Mutating a nanobody against a NUDIX hydrolase

The target, a NUDIX hydrolase from Actinomycetes: MSIVDDLQLEGAPEKEFNPGVAGRLPRKRIAAGALIRNRGGEILFVVPNYKPGLDIPGGIAEEGEQPKAACIREVAEETGLALPVGDLLVVDWVPRHGVWGDAVMFIFDGGEIGTIPGSGNIDPELDGLVMLSLADASYQLRPSMVRRLSVAIDAAETGRTIYAEFGRPV

The starting nanobody: EVQLVESGGGLVQPGRSLTLSCAASGFTLSDMGVGWYRQAPGKQRELVAAIVDGLLLYADSVKGRFTISRDNAKNSIYLQMNSLRPEDTALYYCAAIGRRTFLSYWGQGTQVTVSS

Here is the predicted structure of the unmutated complex.
């Protein structure tokens, strides 16, 4: 049963209780990324060319795009891998910081790879890909990202999805 | 015996169509991300089209012209290539990528040449 099929069966949309209220509700960005590791436990990071530091493969979900779909799309764009993702590991609320409003980040389990993907489909916004342990990468990550990735690793090992706030389980 | 075998490549004139097939043996495609990649001479390998968890992904250069499909009963994937252009000339590979077991399978490639 597709989402479109389910919507057809959902019945009439709810009416606004005040005209225009739906367009005035607060919004948060949704980000989705993948924890991809090798057998040694090193994590696949992207190396952006437009800012210092590392990220995991991922990005912002577009209008109407599910977080899992955004993760799959961004991984393919950034690494060239048509990589299916597994369990949701972390849902992390990220507070406003500077001009960036608060967001919700999803990390999905991207499983294990044997070698760094070839450079043929590297996003032009990236200088490359690198495999590093979390410890070695920590000097190139924001503190919240170090916490968030540590939570994601724990979630993968226990099989439990974790809700976190700014990288701290609640 | 685990393998992916591509077929259907060849020499075609611009504007024509070609269908590539990729059959898997020794393993099941149904839970894997599958895709077609291509590598032109002097270029890096690029993702052309993929099916991942039911999502269809296409490179911008082929959107509207190429269609990827999967037939799980035949354990196969296909690439329908319409309105072929000389710049589509490349060695085309199928691939299947699993997330849980270091499993990525690649075919040997099938050559597509688009020229007068």

The site combined a target helix carrying K68, A69, I72 and R73 with the loop from G80 to G86 and a stretch from D109 to N121. The nanobody's second binding loop, CDR2, lay against the helix and reached target A82 and P84. CDR3 met target L81, P84 to G86, and the region around E112. From the framework, Y37 hydrogen-bonded to the backbone of target G80 and A82, while Q44 and L47 bonded to the target's S119 to N121 segment.

Residues are numbered sequentially along each chain, not by an antibody scheme. All structures and changes in binding were computed, not measured. Each mutant was built on and compared with the best design so far, called the parent.

1. D53S, in CDR2, was about level with the parent by the score and was not kept. The aspartate had formed a salt bridge with target K68, whereas serine only grazed target I72 and P84. Elsewhere, binder R99 gained a salt bridge to target D109. Either the original charge pair was worth little or the new one made up for it.

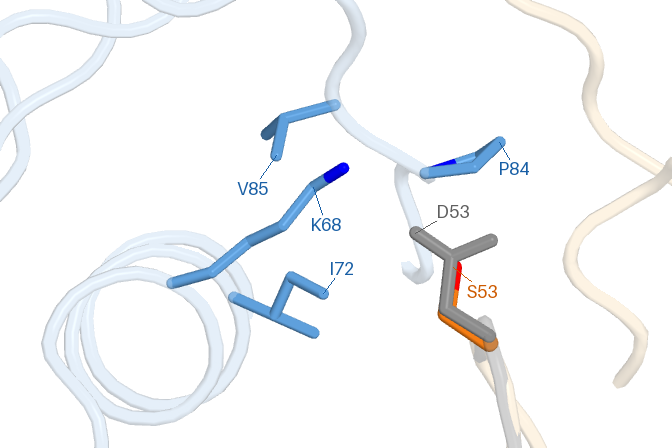
D53S, with the old side chain in gray, the new one in orange, and target K68, I72, P84 and V85 in blue. Here and below, any dashes link polar atoms that lie close in one sampled model; the text follows the consensus of the predictions, so the two can differ.

2. G33M, in CDR1, was far inferior by the score. The glycine had been in faint contact with target A82 and P84, and with methionine there the nanobody could not be placed reliably. Glycine has only a hydrogen for a side chain, so a long replacement probably needed more room than the target loop allowed.

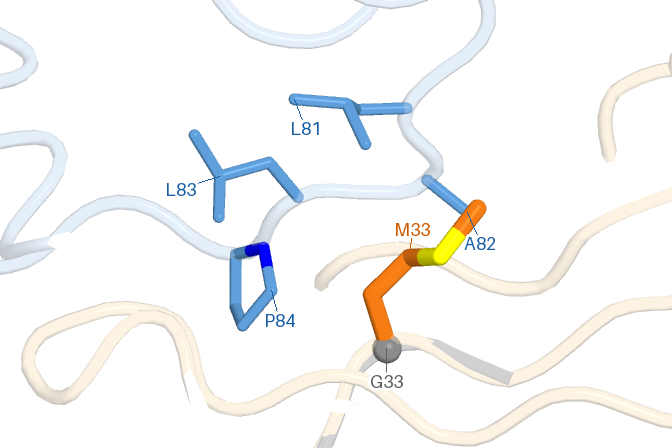
G33M laid onto the parent's pose, beside target L81, A82, L83 and P84.

3. D53W proved greatly inferior to the parent. It removed the charge that had paired with target K68, and no dependable model of the complex emerged. Serine had given up the same charge at no clear cost, which made tryptophan's bulky double ring the likelier problem.

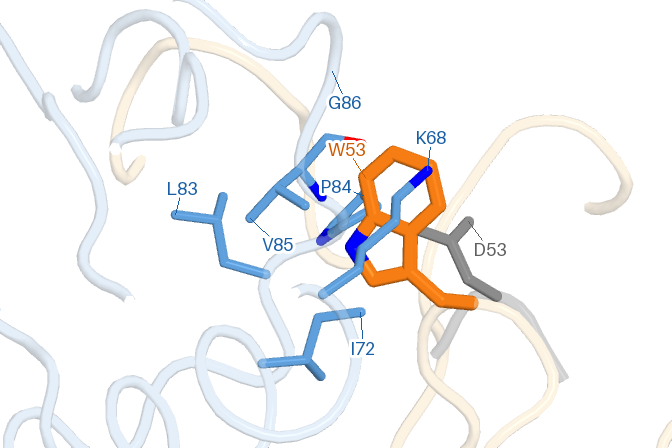
D53W overlaid on the parent's pose, with target K68, I72 and L83 to G86.

4. With G33L, the design was far inferior by the score. A branched hydrocarbon replaced the glycine at the edge of target A82 and P84, and the binding arrangement became uncertain. Leucine would ordinarily suit such nonpolar neighbours, so this result, like the one for methionine, suggested a shortage of space.

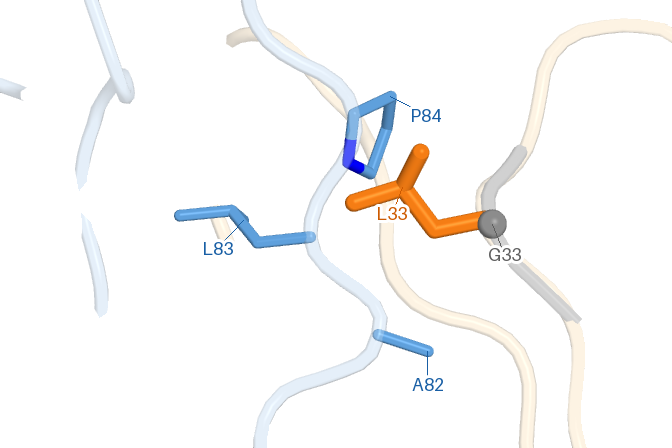
G33L placed on the parent's pose, next to target A82, L83 and P84.

5. L55P, in CDR2, came out inferior by a wide margin. The leucine had rested against A69 and I72 on the target helix, while the mutant had no trustworthy placement. Proline has less reach, restricts the backbone and lacks an amide hydrogen, so it may have both removed a hydrophobic contact and distorted the loop.

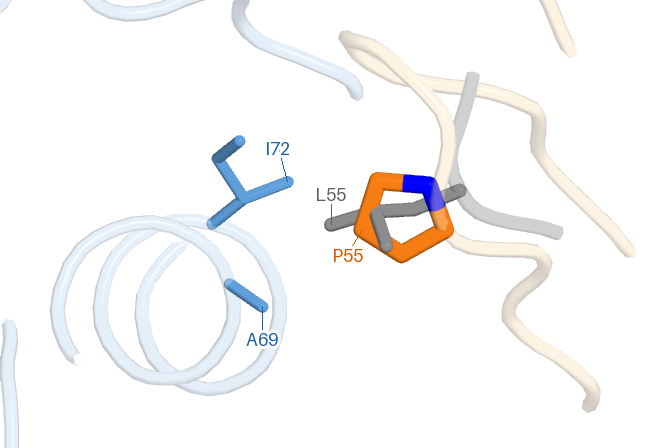
L55P beside target A69 and I72.

6. By the score, L57P was also far inferior. L57 had lain against target R73, a residue whose hydrocarbon stem offers a nonpolar surface despite its charged tip. The mutant's contacts were too uncertain to read. Lost packing and a strained backbone were both plausible causes, and proline alone could not separate them.

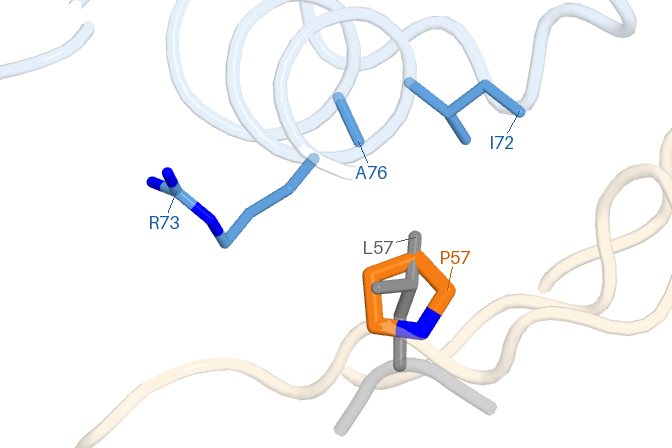
L57P with target I72, R73 and A76.

7. V52Y, in CDR2, gave a greatly inferior mutant. Valine had nestled among target I72, A82 and P84, where the helix and loop formed a shared hydrophobic patch. No convincing complex was predicted with tyrosine, whose ring and hydroxyl were probably too much for a space that suited a compact side chain.

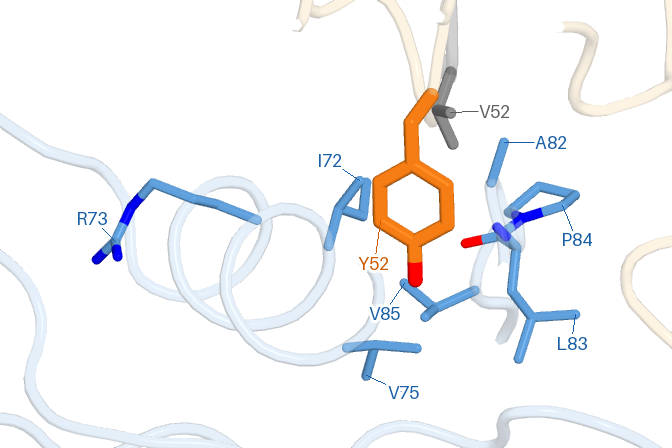
V52Y laid onto the parent's pose, among target I72, R73, V75 and A82 to V85.

8. G98R, in CDR3, was inferior to the parent by the score. The glycine had only brushed target L83 and E112. Arginine might in principle have paired with that glutamate, but the prediction settled on no reliable arrangement. The loop may have needed glycine's small size or its backbone freedom.

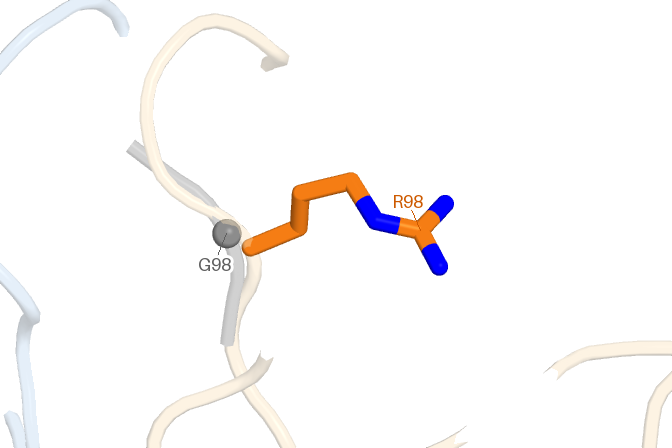
G98R, with no target residue close enough to be drawn.

9. V52M was far inferior by the score. Valine's fit against target I72, A82 and P84 gave way to a complex that could not be modelled with confidence. Methionine is nonpolar and flexible, so hydrophobicity alone seemed insufficient. Together with tyrosine, it pointed to a need for a short side chain here.

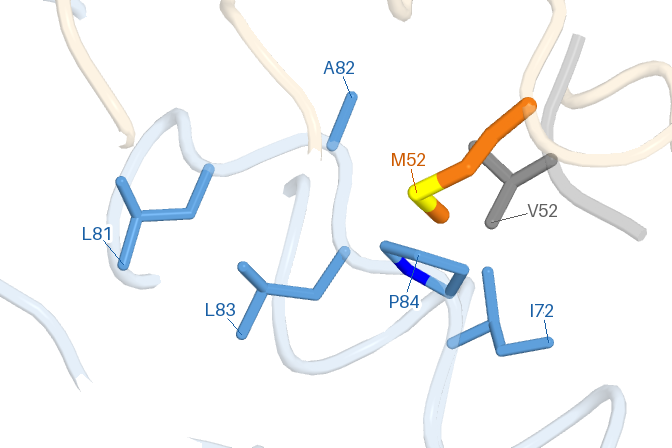
V52M beside target I72 and L81 to P84.

10. R100V, in CDR3, left the score essentially unchanged, and the starting design remained the parent. The arginine had held no lasting contact with the target, and valine merely skimmed target E112. A backbone hydrogen bond appeared between binder R45 and target N121 without a clear benefit. The side chain at position 100 appeared to matter little.

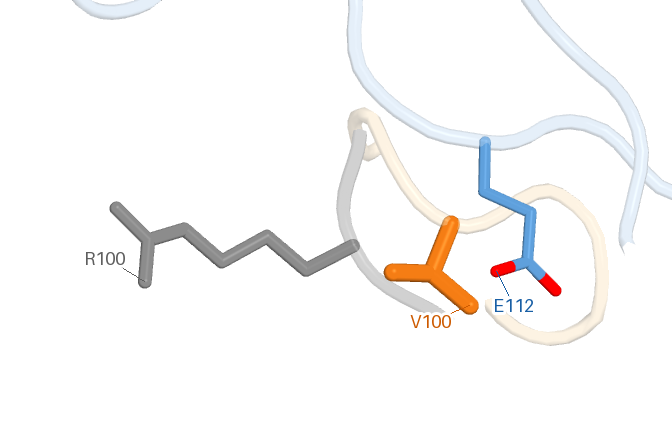
R100V near target E112, with the parent laid onto the mutant's pose.

11. D53Q was superior by the score and became the parent. The salt bridge to target K68 was gone, but glutamine settled against target I72 and P84 and hydrogen-bonded to the backbone of target V85. It is one carbon longer than aspartate, and its amide can donate hydrogen bonds as well as accept them. That combination probably let it reach partners that aspartate and serine could not fully engage.

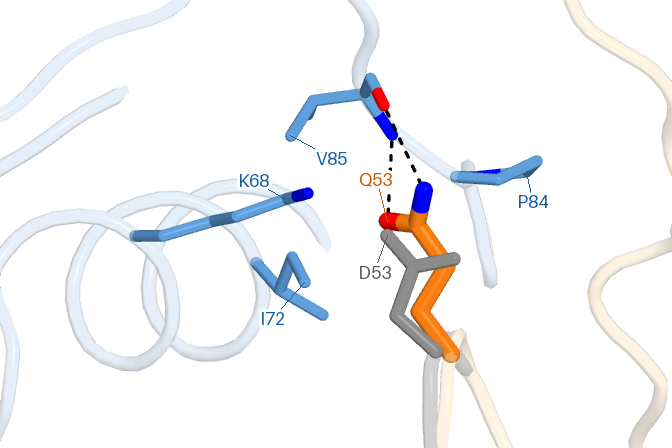
D53Q with target K68, I72, P84 and V85.

12. G33L, now made on the parent carrying Q53, was again far inferior. Glycine had still sat at the fringe of target A82 and P84, and leucine again left the nanobody's position unresolved. The improvement in CDR2 apparently did nothing to make room at this CDR1 position.

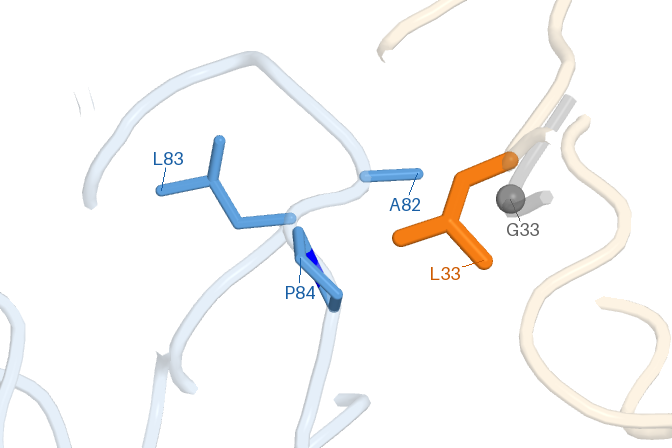
G33L alongside target A82, L83 and P84.

13. Q53R turned out greatly inferior by the score. Glutamine had supplied packing against target I72 and P84 and a bond to the V85 backbone, whereas arginine yielded no credible complex. Its positive charge may have been unwelcome near target K68. Size may also have counted, since tryptophan had fared badly at the same position.

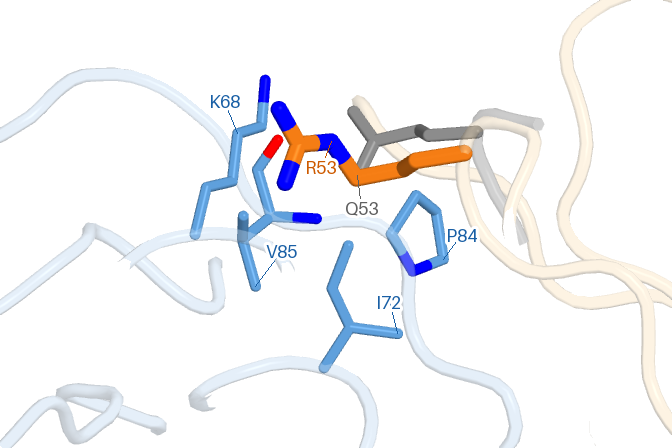
Q53R overlaid on the parent's pose, with target K68, I72, P84 and V85.

14. I97M, in CDR3, was superior to the parent and was carried forward with Q53. In that parent, isoleucine had touched target L81, A82 and L83, while methionine kept L81 and A82. The contacts alone did not explain the gain. An unbranched, more flexible side chain may simply have fitted this nonpolar stretch with less strain.

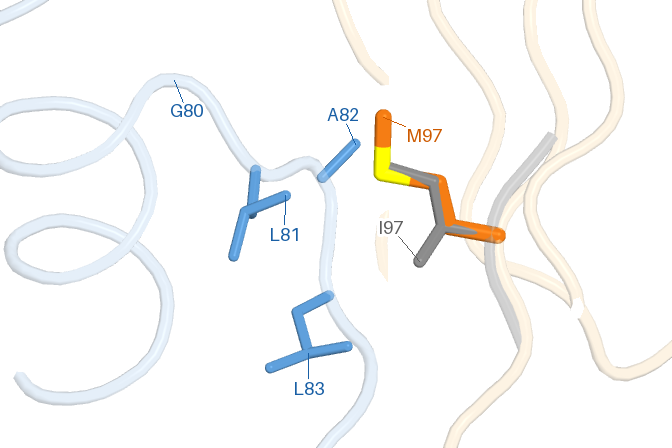
I97M against target G80, L81, A82 and L83.

15. The G33D mutant was inferior by a large margin. In place of glycine's light contact with target A82 and P84, there was no well-defined interface to inspect. Aspartate is smaller than leucine or methionine, but it still adds bulk, and its charge is costly to bury. With polar and nonpolar replacements faring alike, the simplest reading was that position 33 had very little room.

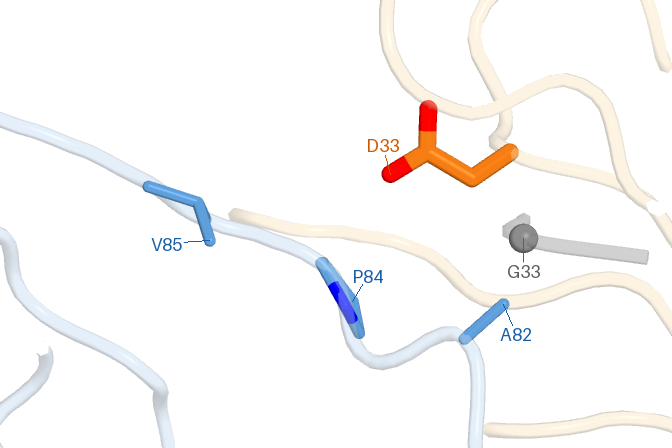
D in place of G at binder position 33 (G33D), near target A82, P84 and V85.

16. T101S, in CDR3, was superior by the score and joined Q53 and M97 in the parent. Threonine had scarcely reached target E112. Serine formed a backbone-to-backbone hydrogen bond and a further hydrogen bond with that residue, and lay against both it and target I113. Dropping threonine's methyl group while keeping a hydroxyl probably allowed the loop to sit closer.

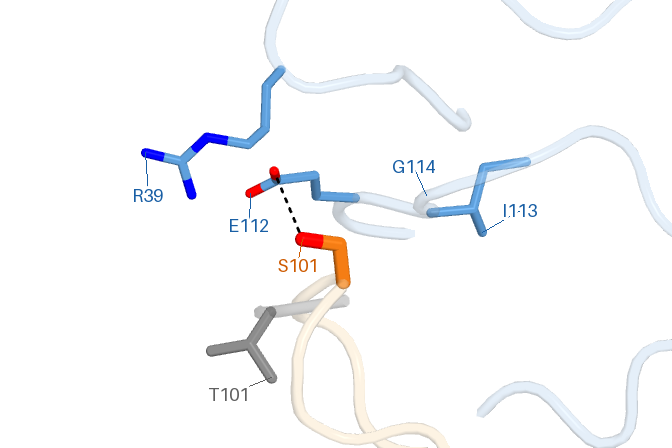
T101S with target R39, E112, I113 and G114.

17. R99K, in CDR3, was inferior by the score. Lysine preserved the positive charge and the contacts with target P84, V85 and G86, but not arginine's backbone bond to target E112. Binder S101 also lost its hydrogen bonds to E112, and Q53 its packing against target V85. New contacts from binder F102 to target R39, I113 and G114 evidently did not compensate. Even this conservative mutation seemed to have shifted CDR3.

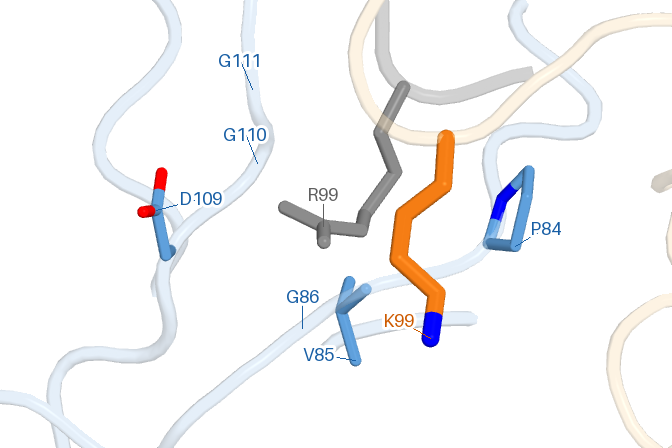
R99K beside target P84 to G86 and D109 to G111.

18. R99Y was likewise inferior, so the parent kept its arginine. Tyrosine retained the contacts with target P84 to G86, spread onto target D109 to G111 and hydrogen-bonded to D109, while binder F102 gained target R39 and I113. However, position 99 lost its backbone bond to target E112, and binder S101 lost both its bonds to that residue and its packing against it. As with lysine, the hold on E112 appeared to be worth more than the added contacts.

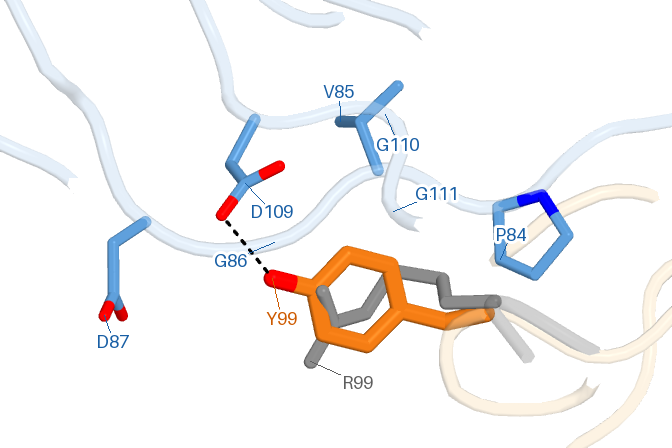
R99Y beside target P84 to D87 and D109 to G111.

The best design was mutant 16, which carried D53Q, I97M and T101S. It was far superior to the start by the score, and its interface was predicted with confidence.

Its sequence: EVQLVESGGGLVQPGRSLTLSCAASGFTLSDMGVGWYRQAPGKQRELVAAIVQGLLLYADSVKGRFTISRDNAKNSIYLQMNSLRPEDTALYYCAAMGRRSFLSYWGQGTQVTVSS

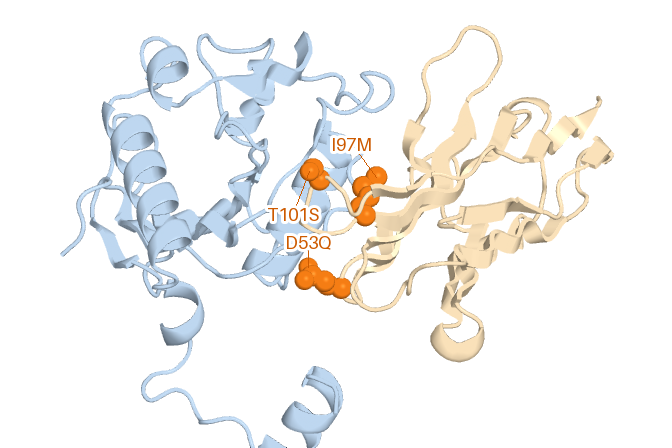
The whole final complex, with the target in pale blue, the binder in pale orange, and the side chains changed by D53Q, I97M and T101S as orange spheres.

At the target's helix and neighbouring loop, the predictions favored a close, largely hydrophobic fit. Compact V52 on the binder occupied the patch formed by target I72, A82 and P84, while binder L55 and L57 covered the helix. Position 53 did best with a neutral amide long enough to pack and to bond to the target V85 backbone, and position 97 with a flexible methionine against target L81 and A82. Framework Y37 and Q44 added hydrogen bonds at target G80, S119 and G120, although neither was varied.

At target E112, the predictions favored a CDR3 held by hydrogen bonds, with arginine at 99 and a small serine at 101. Position 100 accepted either arginine or valine. The mutations to avoid in the binder were added bulk at G33, arginine at G98, longer side chains at 52, tryptophan or arginine at 53, proline at 55 or 57, and replacements at 99 that traded the bonds to target E112 for contacts elsewhere.